Biochemist: The target is TnpW, a transposon-encoded protein from bacteria, and the binder is an antibody Fv.

The target sequence is: MPKTRYEVPEIDVKVSGGQKKFVRYKEGVELYSLGRHTFEVIAKEAGAVYRVKRCVLVNTQKVDEYLENFCDGNNPSI

The starting Fv is: VH: QVQLQQSGPRLVRPSQTLSLTCAISGDSVSSSAAAWSWIRQSPSRGLEWLGRTIYRSKWYNDYAVSVKSRITVNPDTSRNQFTLQLNSVTPEDTALYYCARDDLDSLESAFDYWGQGTLVTVSS VL: QSALTQPASVSGSPGQSITISCTGTSSEGVDIDYATWYQQHPDKAPKVLLYYDDFRSSGVSSRFSGSKSGNTASLTISGLQAEDQADYHCSSVTSSDNDVFGGGTKLTVL

Structure prediction before any mutation:
């Protein structure tokens, strides 16, 4: 069952902690509340994907910066 | 569609070098979106990843600890293939050998395309 | 012995659910990372089913699901069908930074 904004304290901790520069692919999908394919595309377009051996990491600062391009406040004609 | 076609001898004598080739169609061995691996399978040990080659500005190789002293995986960009060389083989190296693509583009981190397999027997 | 332990065999009847485990061994300092699961029919190469413990690969039935608890990953097949009879392999990366597979599990559908 989906949680309401009032019932998701773990999300608040992750955001307030602000310390995860890199997340695993699955963690990023959960963190950004995006579909798997959409997060993959965004992470690649942001230049945020790092591969070390078989480990795939996504830089959250680069994703956050890239996502600002889609803010409706920056594109009011939508 | 990616296809991997294996070739090489099926019988190798102890102490010699096992050499196999994997020809790639539908993708490039130098693609930065993929890595290229050798995996073997035997009844007693199951699947074993042996090593990979990957191009990221230059070539990198990564080998399983169990075979690191004996293995070489080489890309060949002109023929769009990669090879396995396993030195000093013993009968314990008898196995079904596969080449496989590790898809790095989709973020799945899984072996999505496999060659047809080559059963290599090591015996005198 | 593989660094990941799977049962050698499991069996079930059509329509039942079965679960296959994959556990990292502690003797090599093996804490398993995300698990990948493969299905292998006789005389064929393995085919990916799940990755990142529970993400299904494209085209894989929702009857296949995954989970992970501690150092054990699990593959569950619900609504068992005859074509599910195959070998099942898990894979992961160990804390020693090796790519590893489990020993494999033969599923028999009775």
């Amino acid at each position: 069952m989906p949680k309401t904004r009032y019932e998701v304290p773990e999300i608040d901790v992750k955001v307030s902690g602000g310390q995860k520069k890199f997340v695993r692919y699955k963690e990023g999908v959960e963190l950004y509340s995006l579909g798997r394919h959409t997060f993959e595309v965004i992470a690649k377009e942001a230049g945020a994907v790092y591969r070390v051996k078989r480990c795939v990491l996504v830089n959250t600062q680069k994703v956050d910066e890239y996502l600002e391009n889609f803010c409706d406040g920056n594109n009011p004609s939508i | 569609q990616v296809q991997l076609q294996q070739s090489g001898p099926r019988l190798v004598r102890p102490s010699q070098t096992l050499s196999l080739t994997c020809a790639i169609s539908g993708d490039s061995v130098s693609s930065s979106a993929a890595a290229w691996s050798w995996i073997r399978q035997s009844p007693s040990r199951g699947l074993e990843w042996l090593g990979r080659t990957i191009y990221r500005s230059k070539w990198y190789n990564d080998y399983a600890v169990s075979v690191k002293s004996r293995i070489t995986v080489n890309p060949d960009t002109s023929r769009n293939q990669f090879t396995l060389q396993l030195n000093s083989v013993t009968p314990e190296d008898t196995a079904l050998y596969y080449c496989a693509r590790d898809d790095l583009d989709s973020l799945e981190s899984a072996f999505d395309y496999w060659g047809q397999g080559t059963l290599v027997t090591v015996s005198s | 012995q593989s660094a990941l332990t799977q049962p050698a065999s499991v069996s079930g009847s059509p329509g039942q659910s079965i679960t296959i485990s994959c556990t990292g061994t502690s003797s090599e300092g093996v804490d398993i990372d995300y698990a990948t699961w493969y299905q292998q029919h006789p005389d064929k190469a393995p085919k990916v089913l799940l990755y990142y413990d529970d993400f299904r690969s494209s085209g894989v039935s929702s009857r296949f699901s995954g989970s992970k608890s501690g150092n054990t990953a699990s593959l569950t097949i619900s609504g068992l069908q005859a074509e599910d009879q195959a070998d099942y392999h898990c894979s992961s990366v160990t804390s020693s930074d090796n790519d590893v597979f489990g020993g494999g599990t033969k599923l028999t559908v009775l």

What does the site look like?

Structural biologist: It is rich in positive charge. Target helices present Y25, K26, V29, R36, E40 and K44, strands carry R51 and V56, and loops supply R24, K53 and R54. Antibody residues are marked HC for heavy chain or LC for light chain, numbered sequentially along each. All structures and outcomes here are computed, and none is confirmed by experiment.

Biochemist: What does the substitution LC R56E do?

Structural biologist: The mutant ranks about level with the start, which remains the running best. In CDR-L2, the arginine only grazes target R36, and glutamate finds no lasting partner. The pose shifts, with HC S32 replacing HC L104 against target R51.

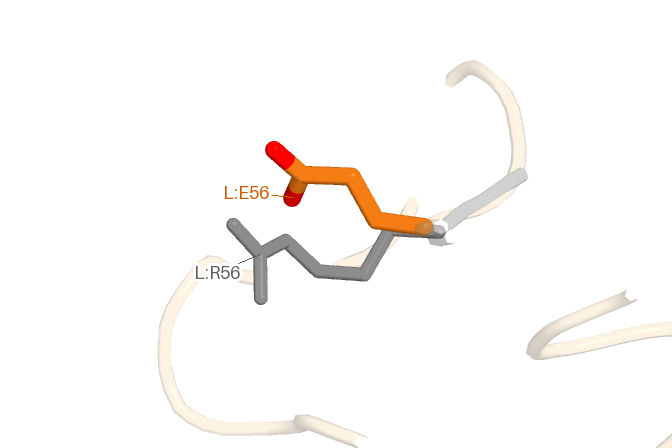
LC R56E in the new pose, with the old side chain gray and the new orange; target residues, blue in other close-ups, are too distant to appear. Each close-up shows one of several predicted models, with close polar atoms joined by dashes; the description keeps to bonds found in a majority of the models.

Biochemist: And HC L104E?

Structural biologist: That ranks lower. The CDR-H3 leucine lies against target R51 and hydrogen-bonds to it through the backbone. Glutamate might seem a natural partner for arginine, but the mutant cannot be placed reliably, so a preference for nonpolar packing here is only an inference.

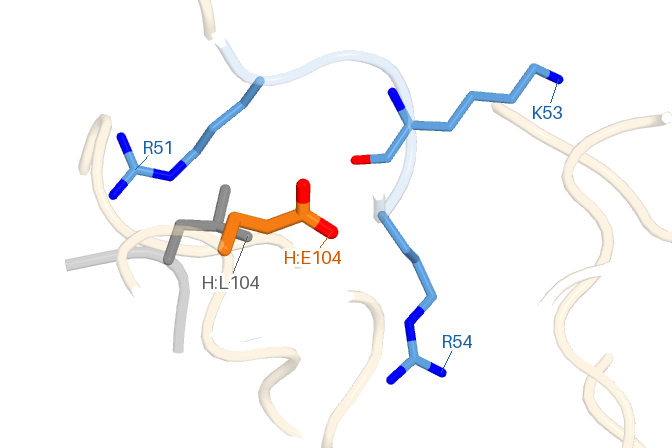
HC L104E overlaid on the earlier pose, with target R51, K53 and R54.

Biochemist: How does LC Y52W fare?

Structural biologist: It makes no clear difference to the ranking. The CDR-L2 tyrosine rests against target Y25 and K26. With tryptophan the pose is uncertain, so I cannot say whether the larger ring does the same job.

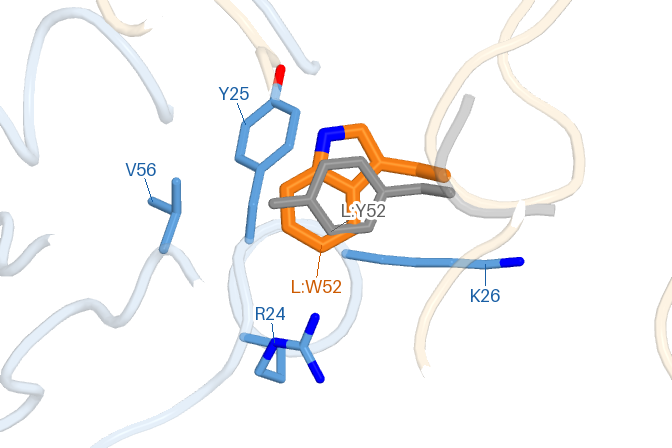
LC Y52W overlaid on the earlier pose, with target R24, Y25, K26 and V56.

Biochemist: What happens with LC D99Q?

Structural biologist: It is predicted to be harmless. The CDR-L3 aspartate touches target R54 and forms a salt bridge with it. Glutamine gives up the charge but hydrogen-bonds to the same arginine, which may be compensation enough.

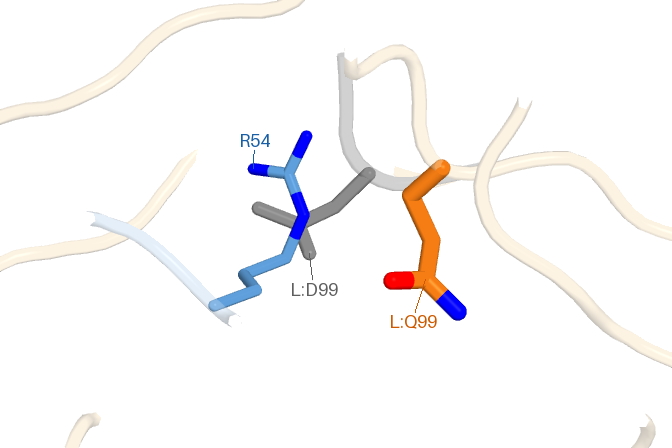
LC D99Q beside target R54.

Biochemist: What about HC D105P?

Structural biologist: The predicted effect is neutral. This CDR-H3 aspartate holds target K44 by a salt bridge and a backbone hydrogen bond. Proline cannot form that bridge, and without a dependable pose the tolerance goes unexplained.

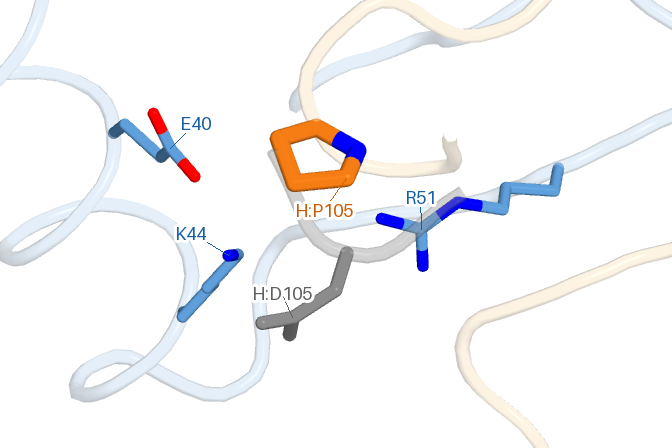
HC D105P overlaid on the earlier pose, with target E40, K44 and R51.

Biochemist: And HC S109R, in the same loop?

Structural biologist: The ranking hardly moves. Serine makes two hydrogen bonds with target R54, one through its own backbone and one to the target's. Arginine loses both and brings positive charge close to target R24 and R54. That looks unfavorable, so the contacts do not account for the result.

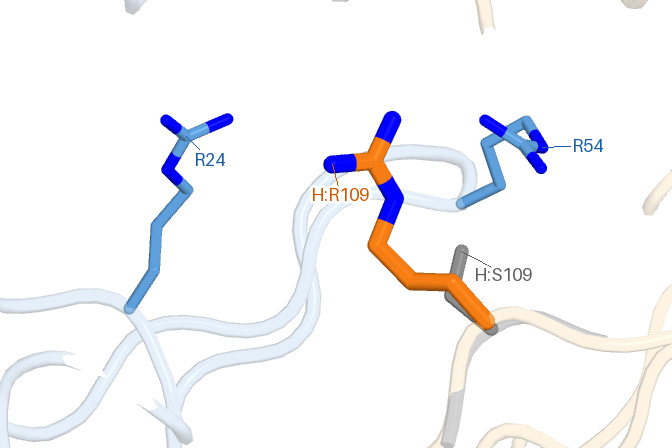
HC S109R in the new pose, with target R24 and R54.

Biochemist: What do HC D102T and LC D53V do together?

Structural biologist: Their predicted effect is negative, and the start is still the running best. HC D102, in CDR-H3, forms a salt bridge with target R54, while LC D53, in CDR-L2, just brushes target K26. Removing two acids facing a basic site may cost attraction, but the mutant's placement is unreliable and neither substitution can be blamed alone.

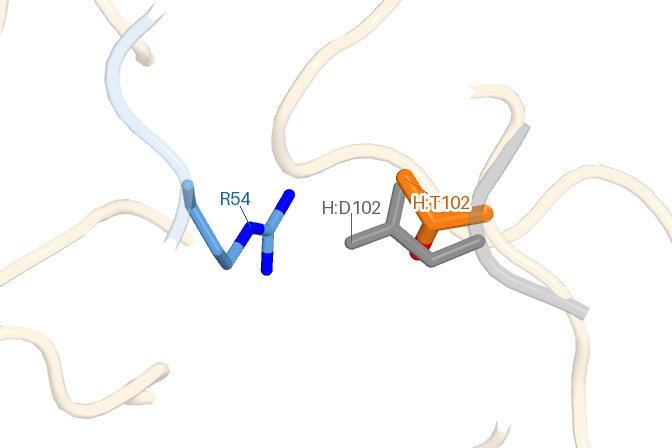
HC D102T overlaid on the earlier pose, with target R54.

Biochemist: How about HC I54Y with LC F55W?

Structural biologist: This mutant ranks higher and becomes the running best, carrying both forward. In CDR-H2, isoleucine has no consistent contact, whereas tyrosine just reaches target K53. In CDR-L2, phenylalanine lies against target Y25, K26 and R36, and tryptophan covers K26, V29 and R36. HC L107 also trades target V56 for R36. Larger rings may suit the long hydrocarbon stems of lysine and arginine, though the credit belongs to the pair.

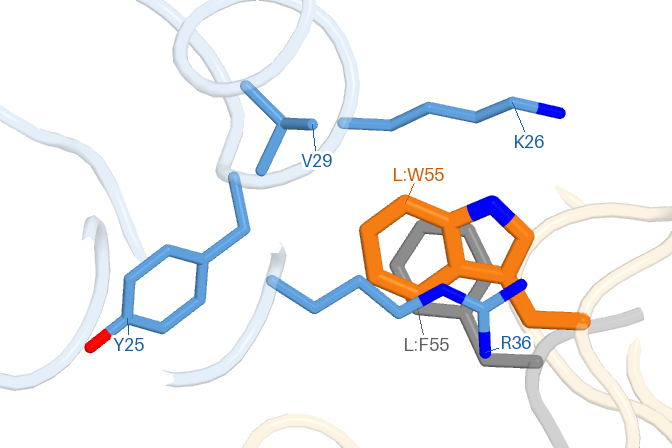
LC F55W with target Y25, K26, V29 and R36.

Biochemist: On that background, what does LC V93I do?

Structural biologist: It ranks about the same and is not kept. Either side chain meets target R54 from CDR-L3, so the extra carbon finds no new partner. HC L104 loses its backbone hydrogen bond to target R51 at no evident cost.

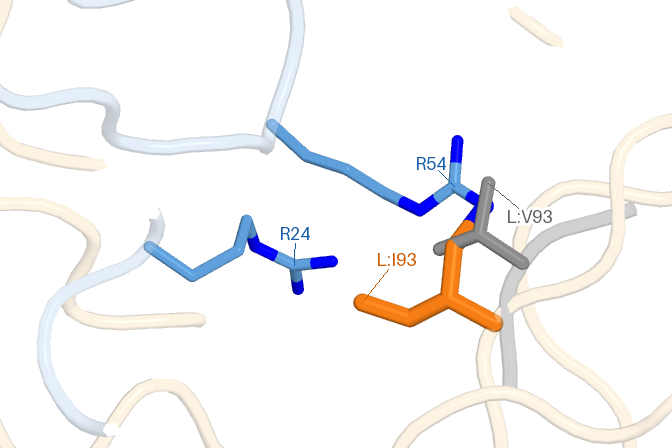
LC V93I with target R24 and R54.

Biochemist: And HC D102I?

Structural biologist: The predicted effect is strongly positive, and it joins the running best. The aspartate's salt bridge to target R54 gives way to isoleucine packing against that arginine. Elsewhere, HC A33 meets target R51 and HC Y54 settles against target K53. HC R56 leaves the like-charged target R51 and hydrogen-bonds to the backbone of target K53. I infer that nonpolar packing and these adjustments outweigh the lost bridge. The smaller, more polar threonine may not offer the same, though it appears only alongside another substitution.

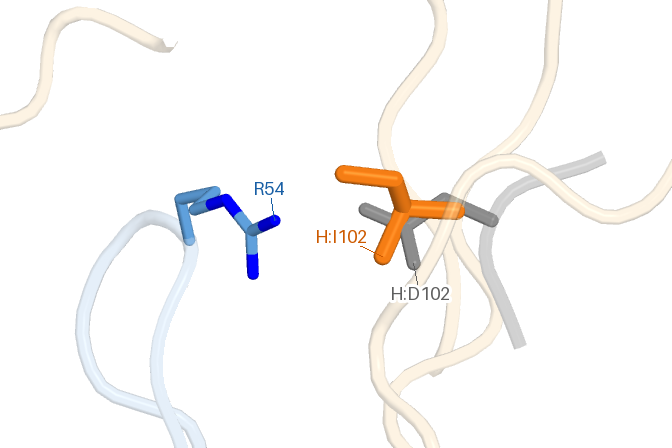
HC D102I beside target R54.

Biochemist: Where does LC D99E rank?

Structural biologist: Roughly level with the running best, which keeps its aspartate. The longer glutamate preserves the salt bridge to target R54 but not the packing. Taken with glutamine earlier, this suggests that a polar partner for the arginine is sufficient here.

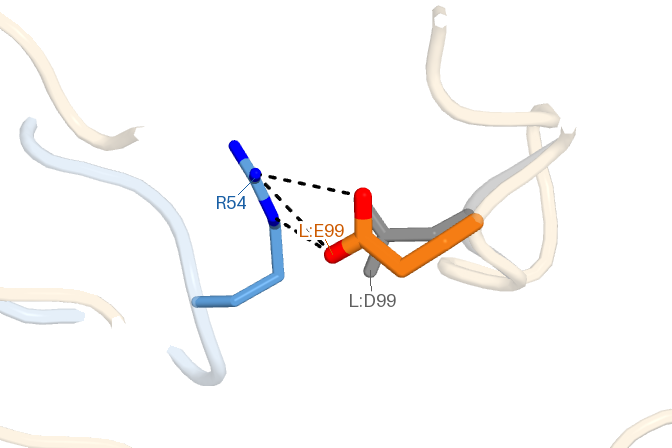
LC D99E beside target R54.

Biochemist: What is the effect of HC S109F?

Structural biologist: It is predicted to be very harmful. Phenylalanine presses against target R54 and V56, but the serine's backbone hydrogen bond to R54 disappears. HC A33 loses target R51, HC L104 loses target V56, and HC R56 swings from target K53 back toward R51. Since arginine is tolerated here in the starting design, neither size nor the lost bond alone explains this. The rigid ring may disturb the surrounding arrangement.

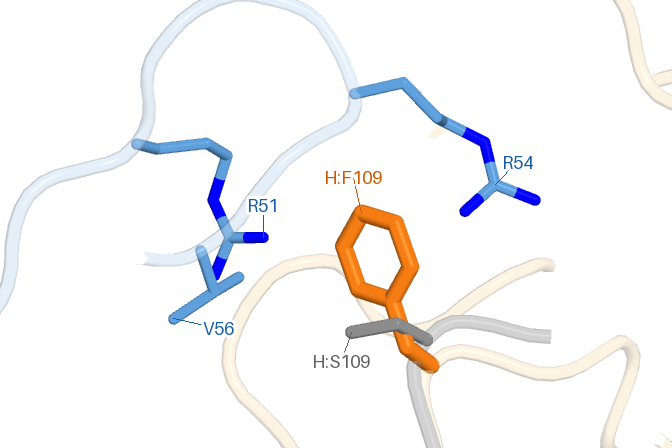
HC S109F with target R51, R54 and V56.

Biochemist: And LC W55D?

Structural biologist: It ranks far lower. Tryptophan spreads across target K26, V29 and R36. Aspartate could complement the two basic residues in charge, but offers little surface to cover them. Lost packing is the likely reason, although the mutant has no trustworthy pose to show it.

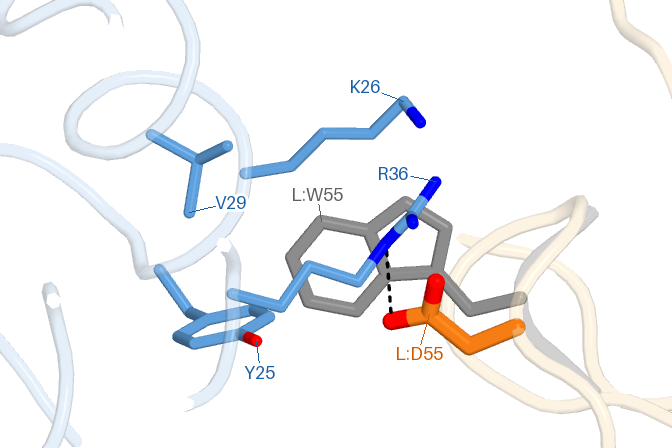
LC W55D overlaid on the earlier pose, with target Y25, K26, V29 and R36.

Biochemist: What comes of pairing HC Y54H with HC L107A?

Structural biologist: The pair is predicted to be harmful. Histidine does not maintain the tyrosine's contact with target K53. In CDR-H3, leucine spans target Y25, R36 and E40, while alanine reaches only Y25. HC R56 also moves its hydrogen bond from the backbone of target K53 to that of R51, close to a like charge. Both smaller side chains give up packing, so either or both could be responsible.

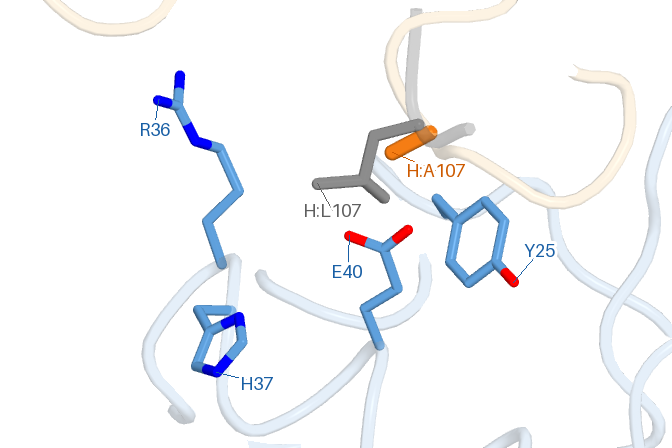
HC L107A with target Y25, R36, H37 and E40.

Biochemist: How does LC D33Q compare?

Structural biologist: Its predicted effect is negligible, leaving the running best unchanged. The CDR-L1 aspartate forms a salt bridge with target R24, and glutamine leans on target Y6 instead. One contact may offset the other.

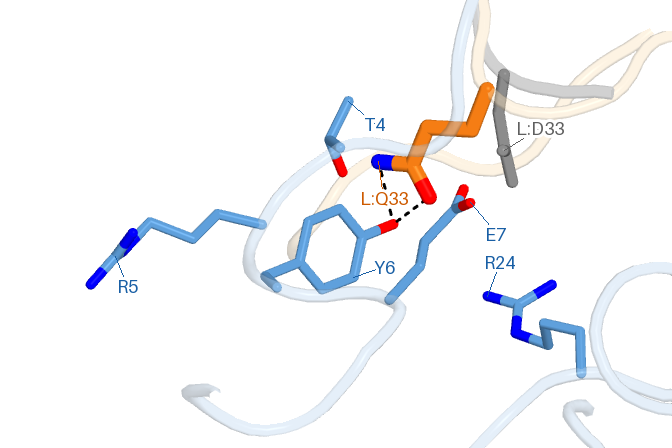
LC D33Q with target T4, R5, Y6, E7 and R24.

Biochemist: And HC A35L?

Structural biologist: That is predicted to be helpful and enters the running best. The CDR-H1 alanine makes no stable contact, while leucine is long enough to lie against target R54. LC D97 also gains packing on that arginine, though it loses its salt bridge to target K53. Enclosing R54 more fully is a plausible source of the gain.

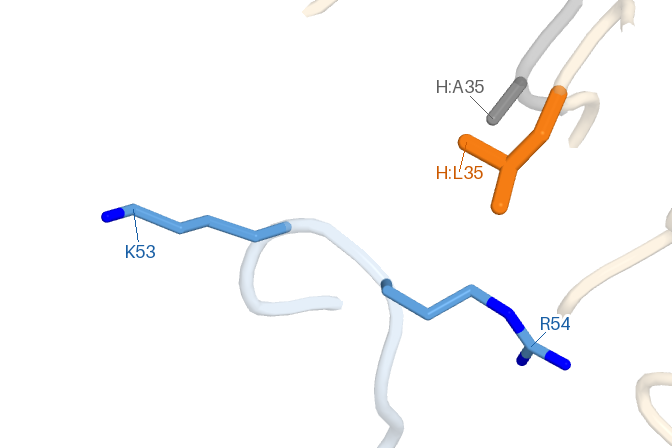
HC A35L with target K53 and R54.

Biochemist: Which design is best overall?

Structural biologist: The one combining HC A35L, HC I54Y, HC D102I and LC F55W. It ranks far higher than the start, and its interface is predicted with confidence.

Its sequence is: VH: QVQLQQSGPRLVRPSQTLSLTCAISGDSVSSSAALWSWIRQSPSRGLEWLGRTYYRSKWYNDYAVSVKSRITVNPDTSRNQFTLQLNSVTPEDTALYYCARIDLDSLESAFDYWGQGTLVTVSS VL: QSALTQPASVSGSPGQSITISCTGTSSEGVDIDYATWYQQHPDKAPKVLLYYDDWRSSGVSSRFSGSKSGNTASLTISGLQAEDQADYHCSSVTSSDNDVFGGGTKLTVL

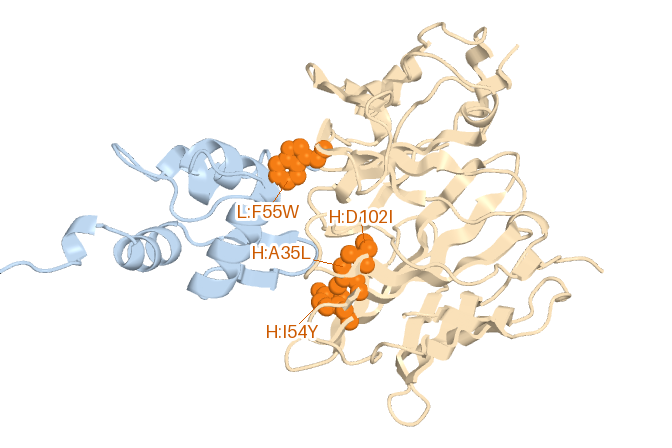
The whole final complex, with the target pale blue, the binder pale orange and the side chains that differ from the start as orange spheres.

Biochemist: So what does this target want from a binder?

Structural biologist: The predictions favor nonpolar and aromatic packing against its basic side chains. Target R54 is central, and suits aliphatic residues at HC 35 and HC 102, with a polar partner at LC 99 and serine at HC 109. Tyrosine at HC 54, against target K53, is favored together with tryptophan at LC 55, across target K26, V29 and R36. The leucines at HC 104 and HC 107 appear worth keeping, although the evidence for the latter comes from a double mutant.

The predictions argue against acids at HC 104 or LC 55, phenylalanine at HC 109, and shrinking HC 54 and HC 107 together. Despite the site's positive charge, no added acid improves the ranking, and several salt bridges can individually be given up at little predicted cost.